Mutations in a minibinder against FliL

The target was the flagellar basal body-associated protein FliL from Sphingomonadaceae, possibly a single domain of it.

Target sequence: MIVITAAAALSSLAGGGMAAVGSPAPSGDSASFLNVSDITTPIFSPSGIDGSLSVSVAIQARDASMINDLREKMPELRAALLTTTLEFSRLYASGFQPVDAERLDEQLTAALQRVHPGAERALILKLSADPA

Starting binder sequence: SSELAERFVEIVEEIRDGVVSGKASIEELKEMLEELKRLKRQIEREGAPNFKASFPYNPKTGLFNIYYRYEGKNQSFLVPLD

The predicted pose of the binder on its target:
């Protein structure tokens, strides 16, 4: 029979100082993300509006040192994402077919990088094409 | 019943939360993706014409596309798992 208790872990904590909380993973993680407010655009057709395209995107920074710079540029980054999503919706989207998420992701990533080279890529967290 | 499809969506949400929060390890995310694949096969065996899913991988970006159609909506979530 093997009995595992927490007593050994608690013993090592009793000698620790409370004034300095060390993080084993500092904020320098290369997978750092910035959240962007959701984007919703109409889906157009020759007869009008066929539905809506909703996109939730995170911006992946090349490394954590870029995060503050990217955050300060968020208005420009968001405008680029919005413009790109609208053009994609106009040219390629349908409320009745699967959305070409890979194409949109490539276009969003290129748009971010034109604004700031510290943006590694757009990460599409949710993409939904809803018919009208 | 749509119970399996609801479970599928719940796992997609768990993967998304794990990516956004940074709290899920890559190995945990891979395990959840494998569970999605098992659920897809289960749903297909039960005959669910109103549900579709696929998980194409793009090696140029390193992203899996978790694609599914559920409740008349086509949805995608691109996730890094390498």
């Amino acid at each position: 029979m093997i009995v595992i208790t927490a007593a050994a872990a608690l013993s090592s904590l009793a000698g620790g100082g409370m004034a300095a909380v060390g993080s084993p993973a500092p904020s320098g993680d290369s997978a750092s993300f910035l959240n962007v407010s959701d984007i919703t655009t109409p889906i157009f057709s020759p007869s009008g509006i066929d539905g809506s395209l909703s996109v939730s995107v995170a911006i992946q920074a090349r490394d954590a040192s870029m995060i503050n710079d990217l955050r300060e540029k968020m208005p420009e980054l968001r405008a680029a994402l919005l413009t790109t999503t609208l053009e994609f919706s106009r040219l390629y989207a349908s409320g009745f077919q699967p959305v070409d998420a890979e194409r949109l992701d490539e276009q969003l990533t290129a748009a971010l990088q034109r604004v700031h080279p510290g943006a590694e890529r757009a990460l599409i967290l949710k993409l939904s094409a809803d018919p009208a | 019943s749509s119970e399996l499809a609801e479970r599928f969506v719940e796992i997609v949400e768990e993967i998304r939360d794990g990516v956004v929060s940074g709290k899920a390890s890559i190995e945990e995310l891979k395990e959840m993706l494998e569970e999605l694949k098992r659920l897809k096969r289960q749903i297909e065996r039960e005959g669910a014409p109103n549900f579709k899913a696929s998980f194409p991988y793009n090696p140029k970006t390193g992203l899996f596309n978790i694609y599914y159609r559920y409740e008349g909506k086509n949805q995608s979530f691109l996730v890094p798992l390498d």

All structures and changes in binding described here were computed predictions, and none was measured.

Trial 1 introduced R16N/N74H, and the binder was predicted to bind far more loosely than the starting design. Asn16 kept the arginine's hydrogen bond to the backbone of target Leu125. His74 added contact with target Phe96 but lost the asparagine's hydrogen bond to the backbone of target Gln97. Neither mutation was tried alone, so the loss could not be assigned to either.

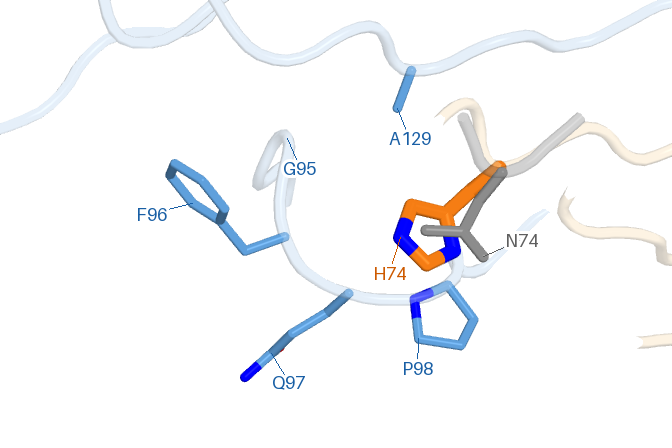
N74H beside target Phe96, Gln97, Pro98 and Ala129, with the old side chain gray, the new one orange and target residues blue. Only one of the repeated predictions is pictured each time, with dashes for its possible hydrogen bonds; the description keeps to bonds found in a majority of the models.

Trial 2 was S76A: a better binder, by prediction. Like serine, alanine in the binder's third strand paired backbone to backbone with target Leu127 and rested against it, and a nonpolar methyl group may have suited that leucine better than a hydroxyl. The pose also shifted: binder Tyr67 moved from target Pro98 to Ala101, and target Arg121 exchanged a hydrogen bond with binder Thr61 for a salt bridge with binder Asp82. S76A was carried forward.

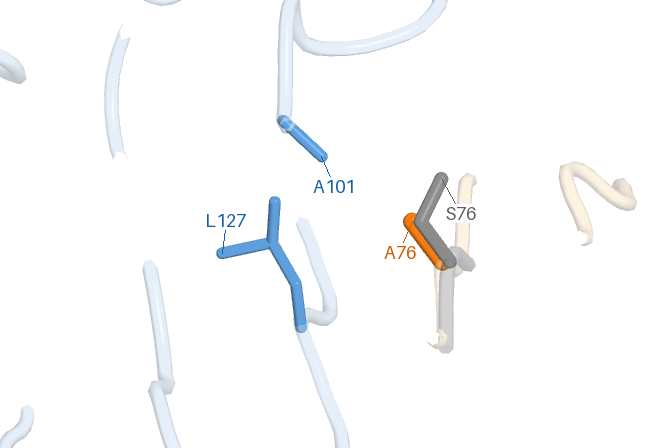
S76A with target Ala101 and Leu127.

In trial 3, the predicted effect of E13L on binding was strongly unfavorable. Glu13, in the binder's first helix, had only grazed target Lys126, and leucine made no steady contact. Nearby binder Arg16 lost its hydrogen bond to the backbone of target Leu125, so the leucine may have acted indirectly by disturbing it.

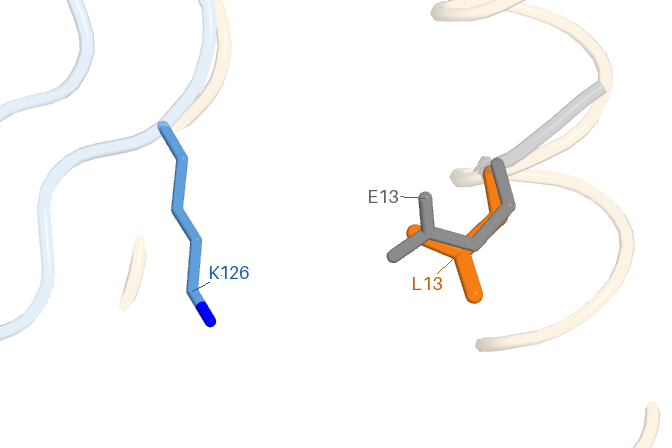
E13L with target Lys126.

Trial 4 concerned L63S, and predicted binding worsened sharply. Leu63, in the binder's second strand, had lightly touched target Asp105 and Arg121, whereas serine had no lasting contact. In the shifted pose, binder Asn74 gained a hydrogen bond to target Gln97, but binder Asn65 left target Glu102 and binder Tyr67 lost its hydrogen bond to target Ala101. The leucine may have helped hold its strand in position.

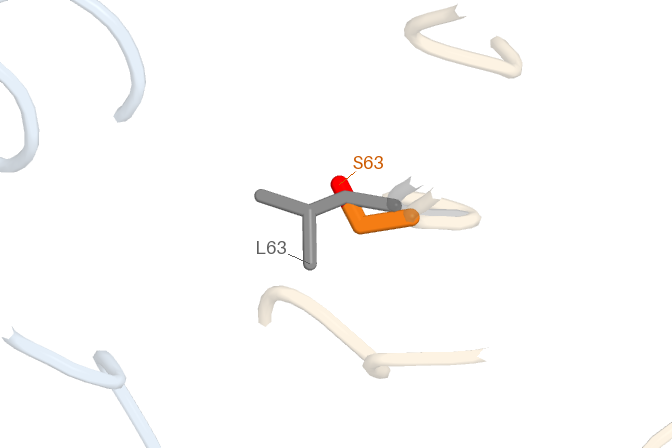
L63S, with the old binder laid onto the new pose and no target residue close enough to draw.

The K73R/F77Y variant of trial 5 lost much of its predicted affinity. Arg73 formed a salt bridge with target Asp130 but brought its positive charge close to target Lys126. Tyr77 kept the phenylalanine's contact with target Leu125 and also reached Lys126, while binder Arg16 again lost its hydrogen bond. Charge repulsion or that lost bond may have outweighed the gains, but the two mutations were not separated.

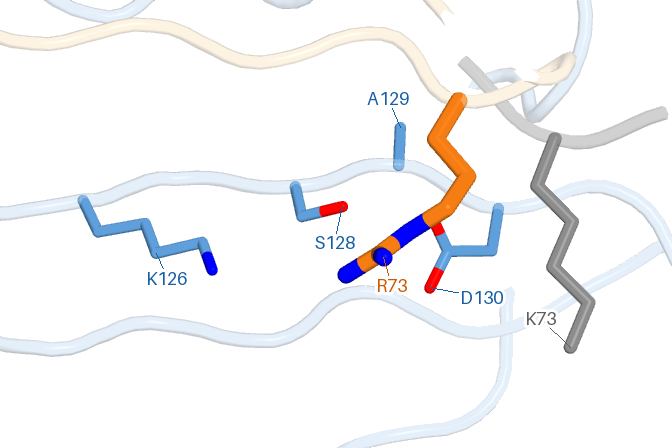
K73R with target Lys126, Ser128, Ala129 and Asp130.

As far as predicted binding went, P56R/N74W in trial 6 was beneficial. Pro56, in the binder's first strand, had made no steady contact, whereas arginine reached target Glu102 and formed a salt bridge. Trp74 kept the backbone pairing with target Ala129 and offered a broad ring to target Gln97 and Pro98. Binder Thr61 regained its hydrogen bond to target Arg121, and binder Tyr67 lost its bond to target Ala101. Either mutation or both could have produced the gain, and both joined S76A in the best design so far.

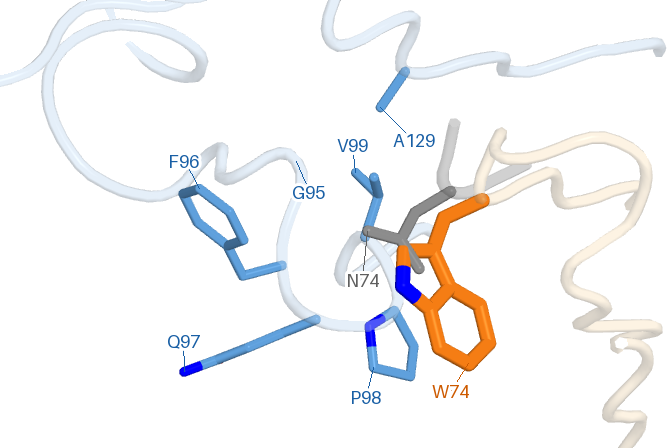
N74W with target Phe96, Gln97, Pro98 and Ala129.

Once G72K/L78F was introduced in trial 7, the modelled binder held the target more loosely. Binder loop position 72 only brushed target Pro131, before and after. Leu78 had sat against target Ala101, Asp105 and Ile124, and phenylalanine kept these and added Glu102. However, binder Asn65 and Tyr67 lost their packing on the same target helix, suggesting that the ring crowded them out, although a cost from Lys72 could not be excluded.

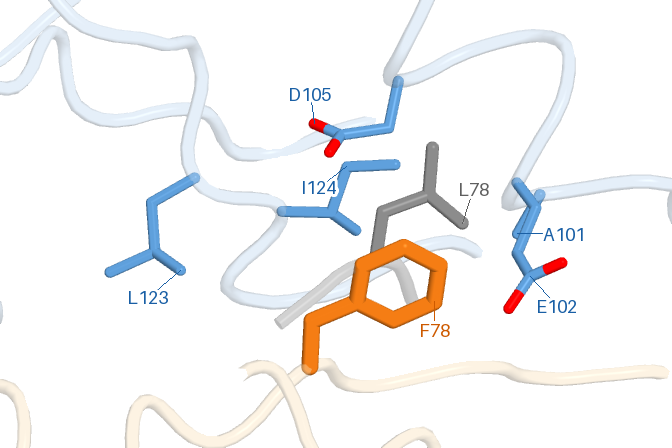
L78F with target Ala101, Glu102, Asp105 and Ile124.

Trial 8 was Q75N: essentially no change in predicted binding. Gln75, in the binder's third strand, had lain against target Ser128, and the shorter asparagine hydrogen-bonded to it instead. The exchange appeared to be about even, and the mutation was not kept.

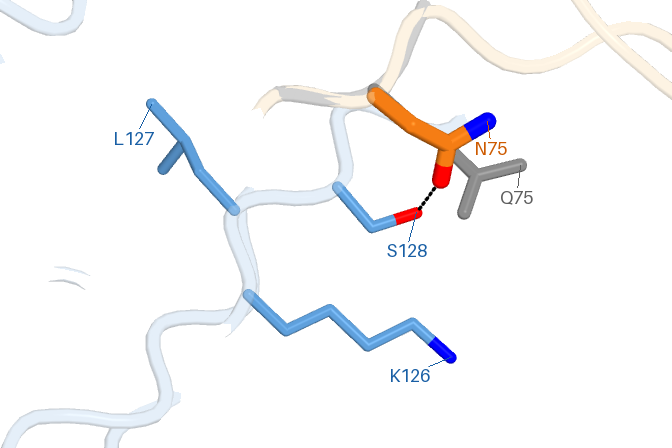
Q75N with target Lys126, Leu127 and Ser128.

In trial 9, the computed effect of E13A on binding was negligible. Neither glutamate nor alanine contacted the target steadily, and Glu13 stayed. This suggested that the earlier cost of E13L came from adding leucine more than from removing the charge, although the surrounding design had since changed.

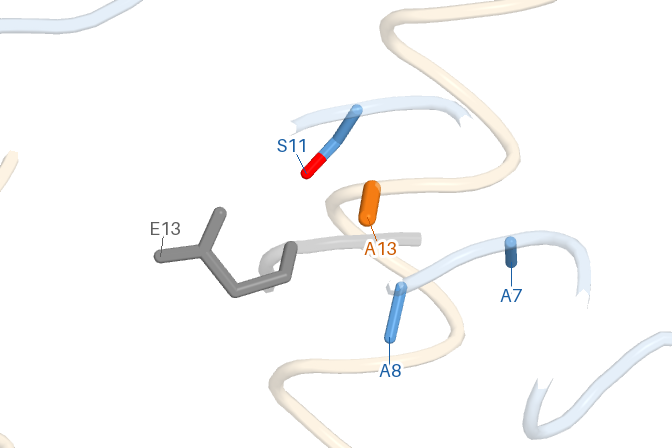
E13A with target Ala7, Ala8 and Ser11.

Trial 10 concerned K23F, and predicted binding held about level. This binder loop position had no steady target contact with either side chain, so the aromatic ring presumably had nothing to bury itself against. Lys23 was retained.

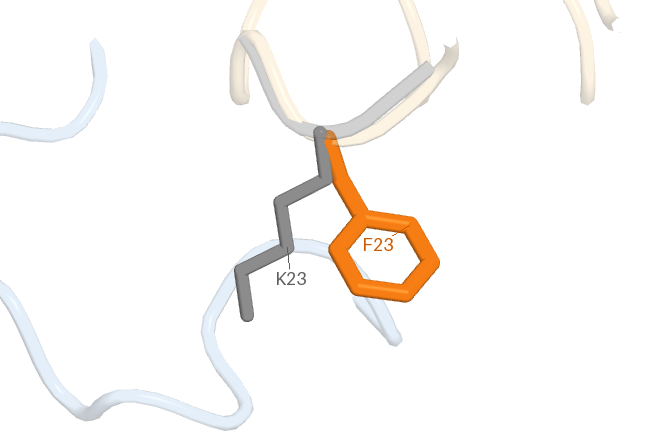
K23F, with the old binder superimposed on the new pose and no target residue near enough to show.

The Q75T variant of trial 11 roughly kept its predicted affinity. Threonine replaced the glutamine's packing against target Ser128 with a hydrogen bond and also touched target Lys126. Binder position 75 thus seemed to accept several polar side chains equally, and the best design so far was unchanged.

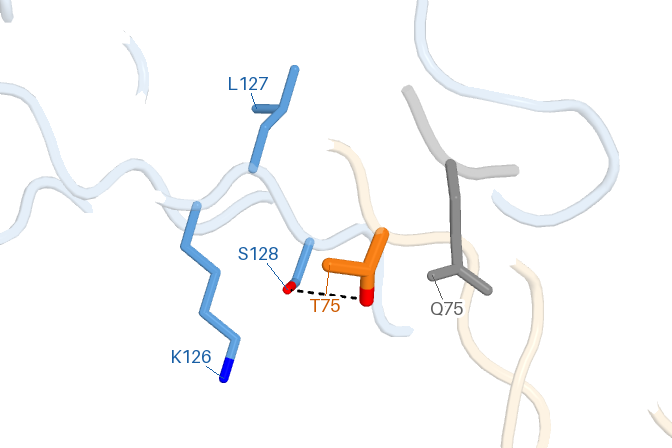
Q75T with target Lys126, Leu127 and Ser128.

For predicted binding, R16A/L78Y in trial 12 was severely detrimental. The binder could not be placed reliably on the target, so its new contacts were unknown. Alanine could not supply the arginine's side-chain hydrogen bond to target Leu125, and tyrosine may have been too large for the leucine's place among target Ala101, Asp105 and Ile124. Either could have contributed.

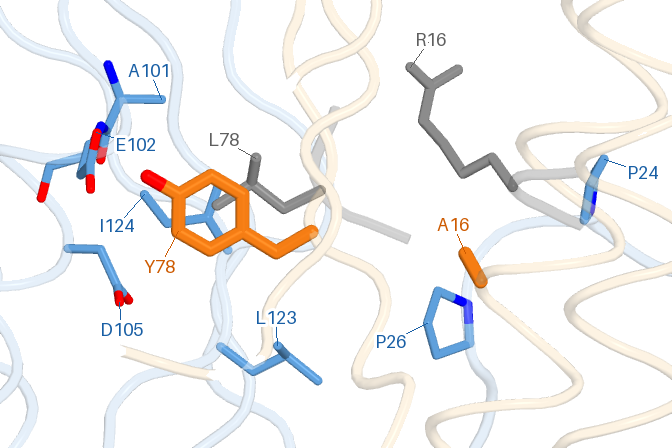
R16A/L78Y with target Pro24, Pro26, Ala101, Asp105 and Ile124.

With L78V in place in trial 13, the binder was expected to bind more loosely. Valine kept the backbone pairing and contact with target Ile124 but no longer reached Ala101 or Asp105, and binder Asn65 came away from target Glu102. Leucine's extra length apparently let it bridge the target's strand and helix.

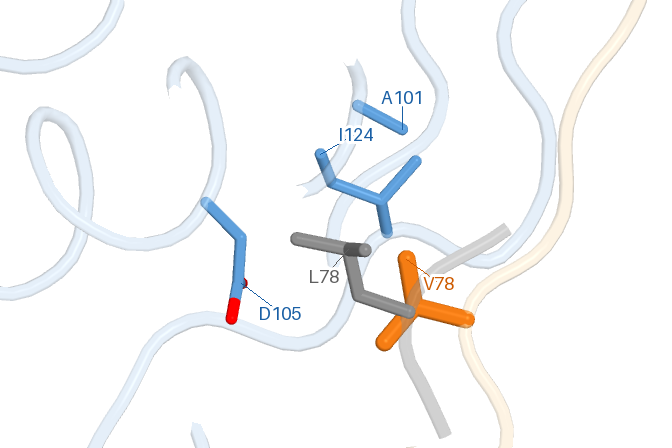
L78V with target Ala101, Asp105 and Ile124.

Trial 14 was K73H/A76Y: a far worse binder in the prediction. His73 made a hydrogen bond to target Asp130 where lysine had formed a salt bridge. Tyr76 reached beyond target Leu127 to Pro98, Val99 and Ala101, but binder Tyr67 lost contact with target Ala101, and binder Gln75 with target Ser128. The lost salt bridge, a bulky ring wedged into the interface, or both may have been responsible.

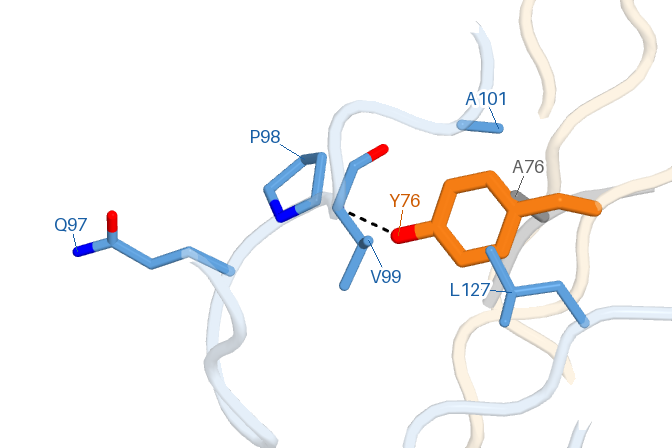
A76Y with target Pro98, Val99, Ala101 and Leu127.

The Y67T variant of trial 15 gained predicted affinity. Tyr67, in the binder's second strand, had leaned on target Ala101, while threonine only skimmed target Pro98 and Val99. As the pose shifted, binder Asn65 lost its contacts with target Glu102, and binder Ala76 its packing against target Leu127. These contacts did not explain the gain. Y67T was carried forward.

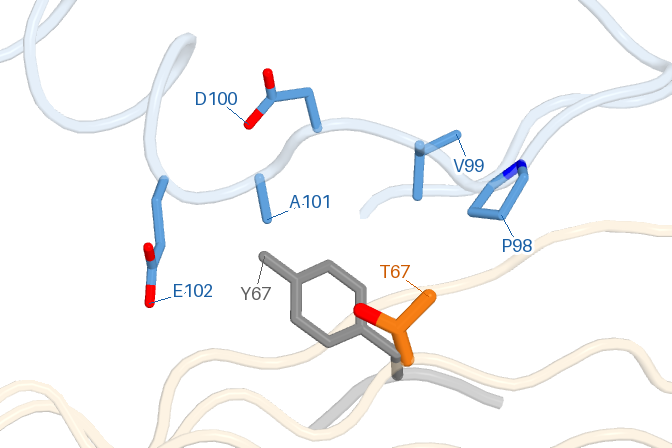
Y67T with target Pro98, Val99, Ala101 and Glu102.

In terms of predicted binding, W74Q in trial 16 was highly detrimental. Glutamine kept the backbone pairing with target Ala129 and the contact with Gln97, but lost the tryptophan's packing against target Phe96 and Pro98. As a single mutation, it pointed to the value of a large aromatic surface on this target loop.

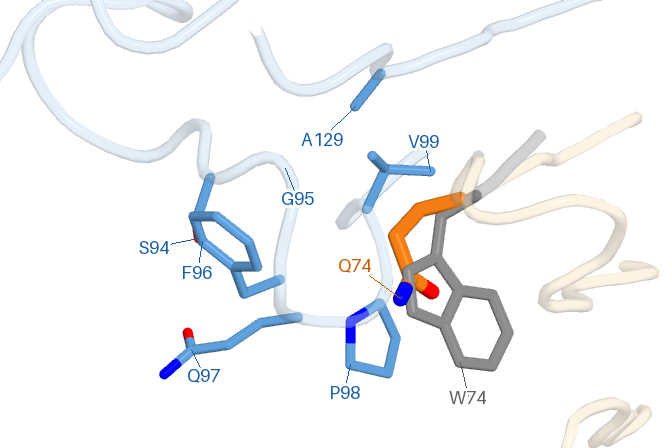
W74Q with target Phe96, Gln97, Pro98 and Ala129.

The best design overall came from trial 15 and carried P56R/Y67T/N74W/S76A. It was predicted to bind far better than the starting design, with a confidently modelled interface.

Final binder sequence: SSELAERFVEIVEEIRDGVVSGKASIEELKEMLEELKRLKRQIEREGAPNFKASFRYNPKTGLFNITYRYEGKWQAFLVPLD

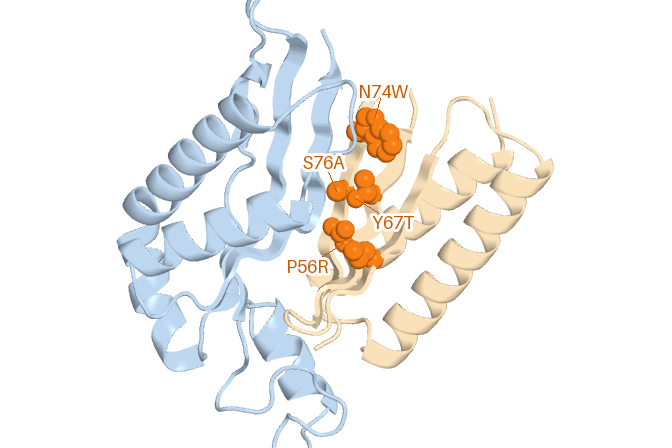
The whole final complex, with the target pale blue, the binder pale orange and side chains that differ from the start as orange spheres.

The predictions favored a binder whose third strand paired with the target's backbone, joining binder positions 74, 76 and 78 to target Ala129, Leu127 and Ile124. They preferred tryptophan at 74 to cover target Phe96 through Pro98, a small nonpolar alanine at 76, and leucine at 78 to reach the target helix. Around this core, the favored design matched binder Arg56, Lys73 and Asp82 with the opposite charges of target Glu102, Asp130 and Arg121, and held target Leu125 with binder Arg16, Val20 and Phe77, although none of these was tested alone. Threonine was preferred to tyrosine at binder position 67, and position 75 tolerated different polar residues.

The predictions argued against glutamine at binder position 74 and valine at 78, and against leucine at 13 and serine at 63 even though those positions hardly met the target. Aromatic residues at 76 or 78 and replacements of Arg16 or Lys73 also fared poorly, though only ever alongside another mutation.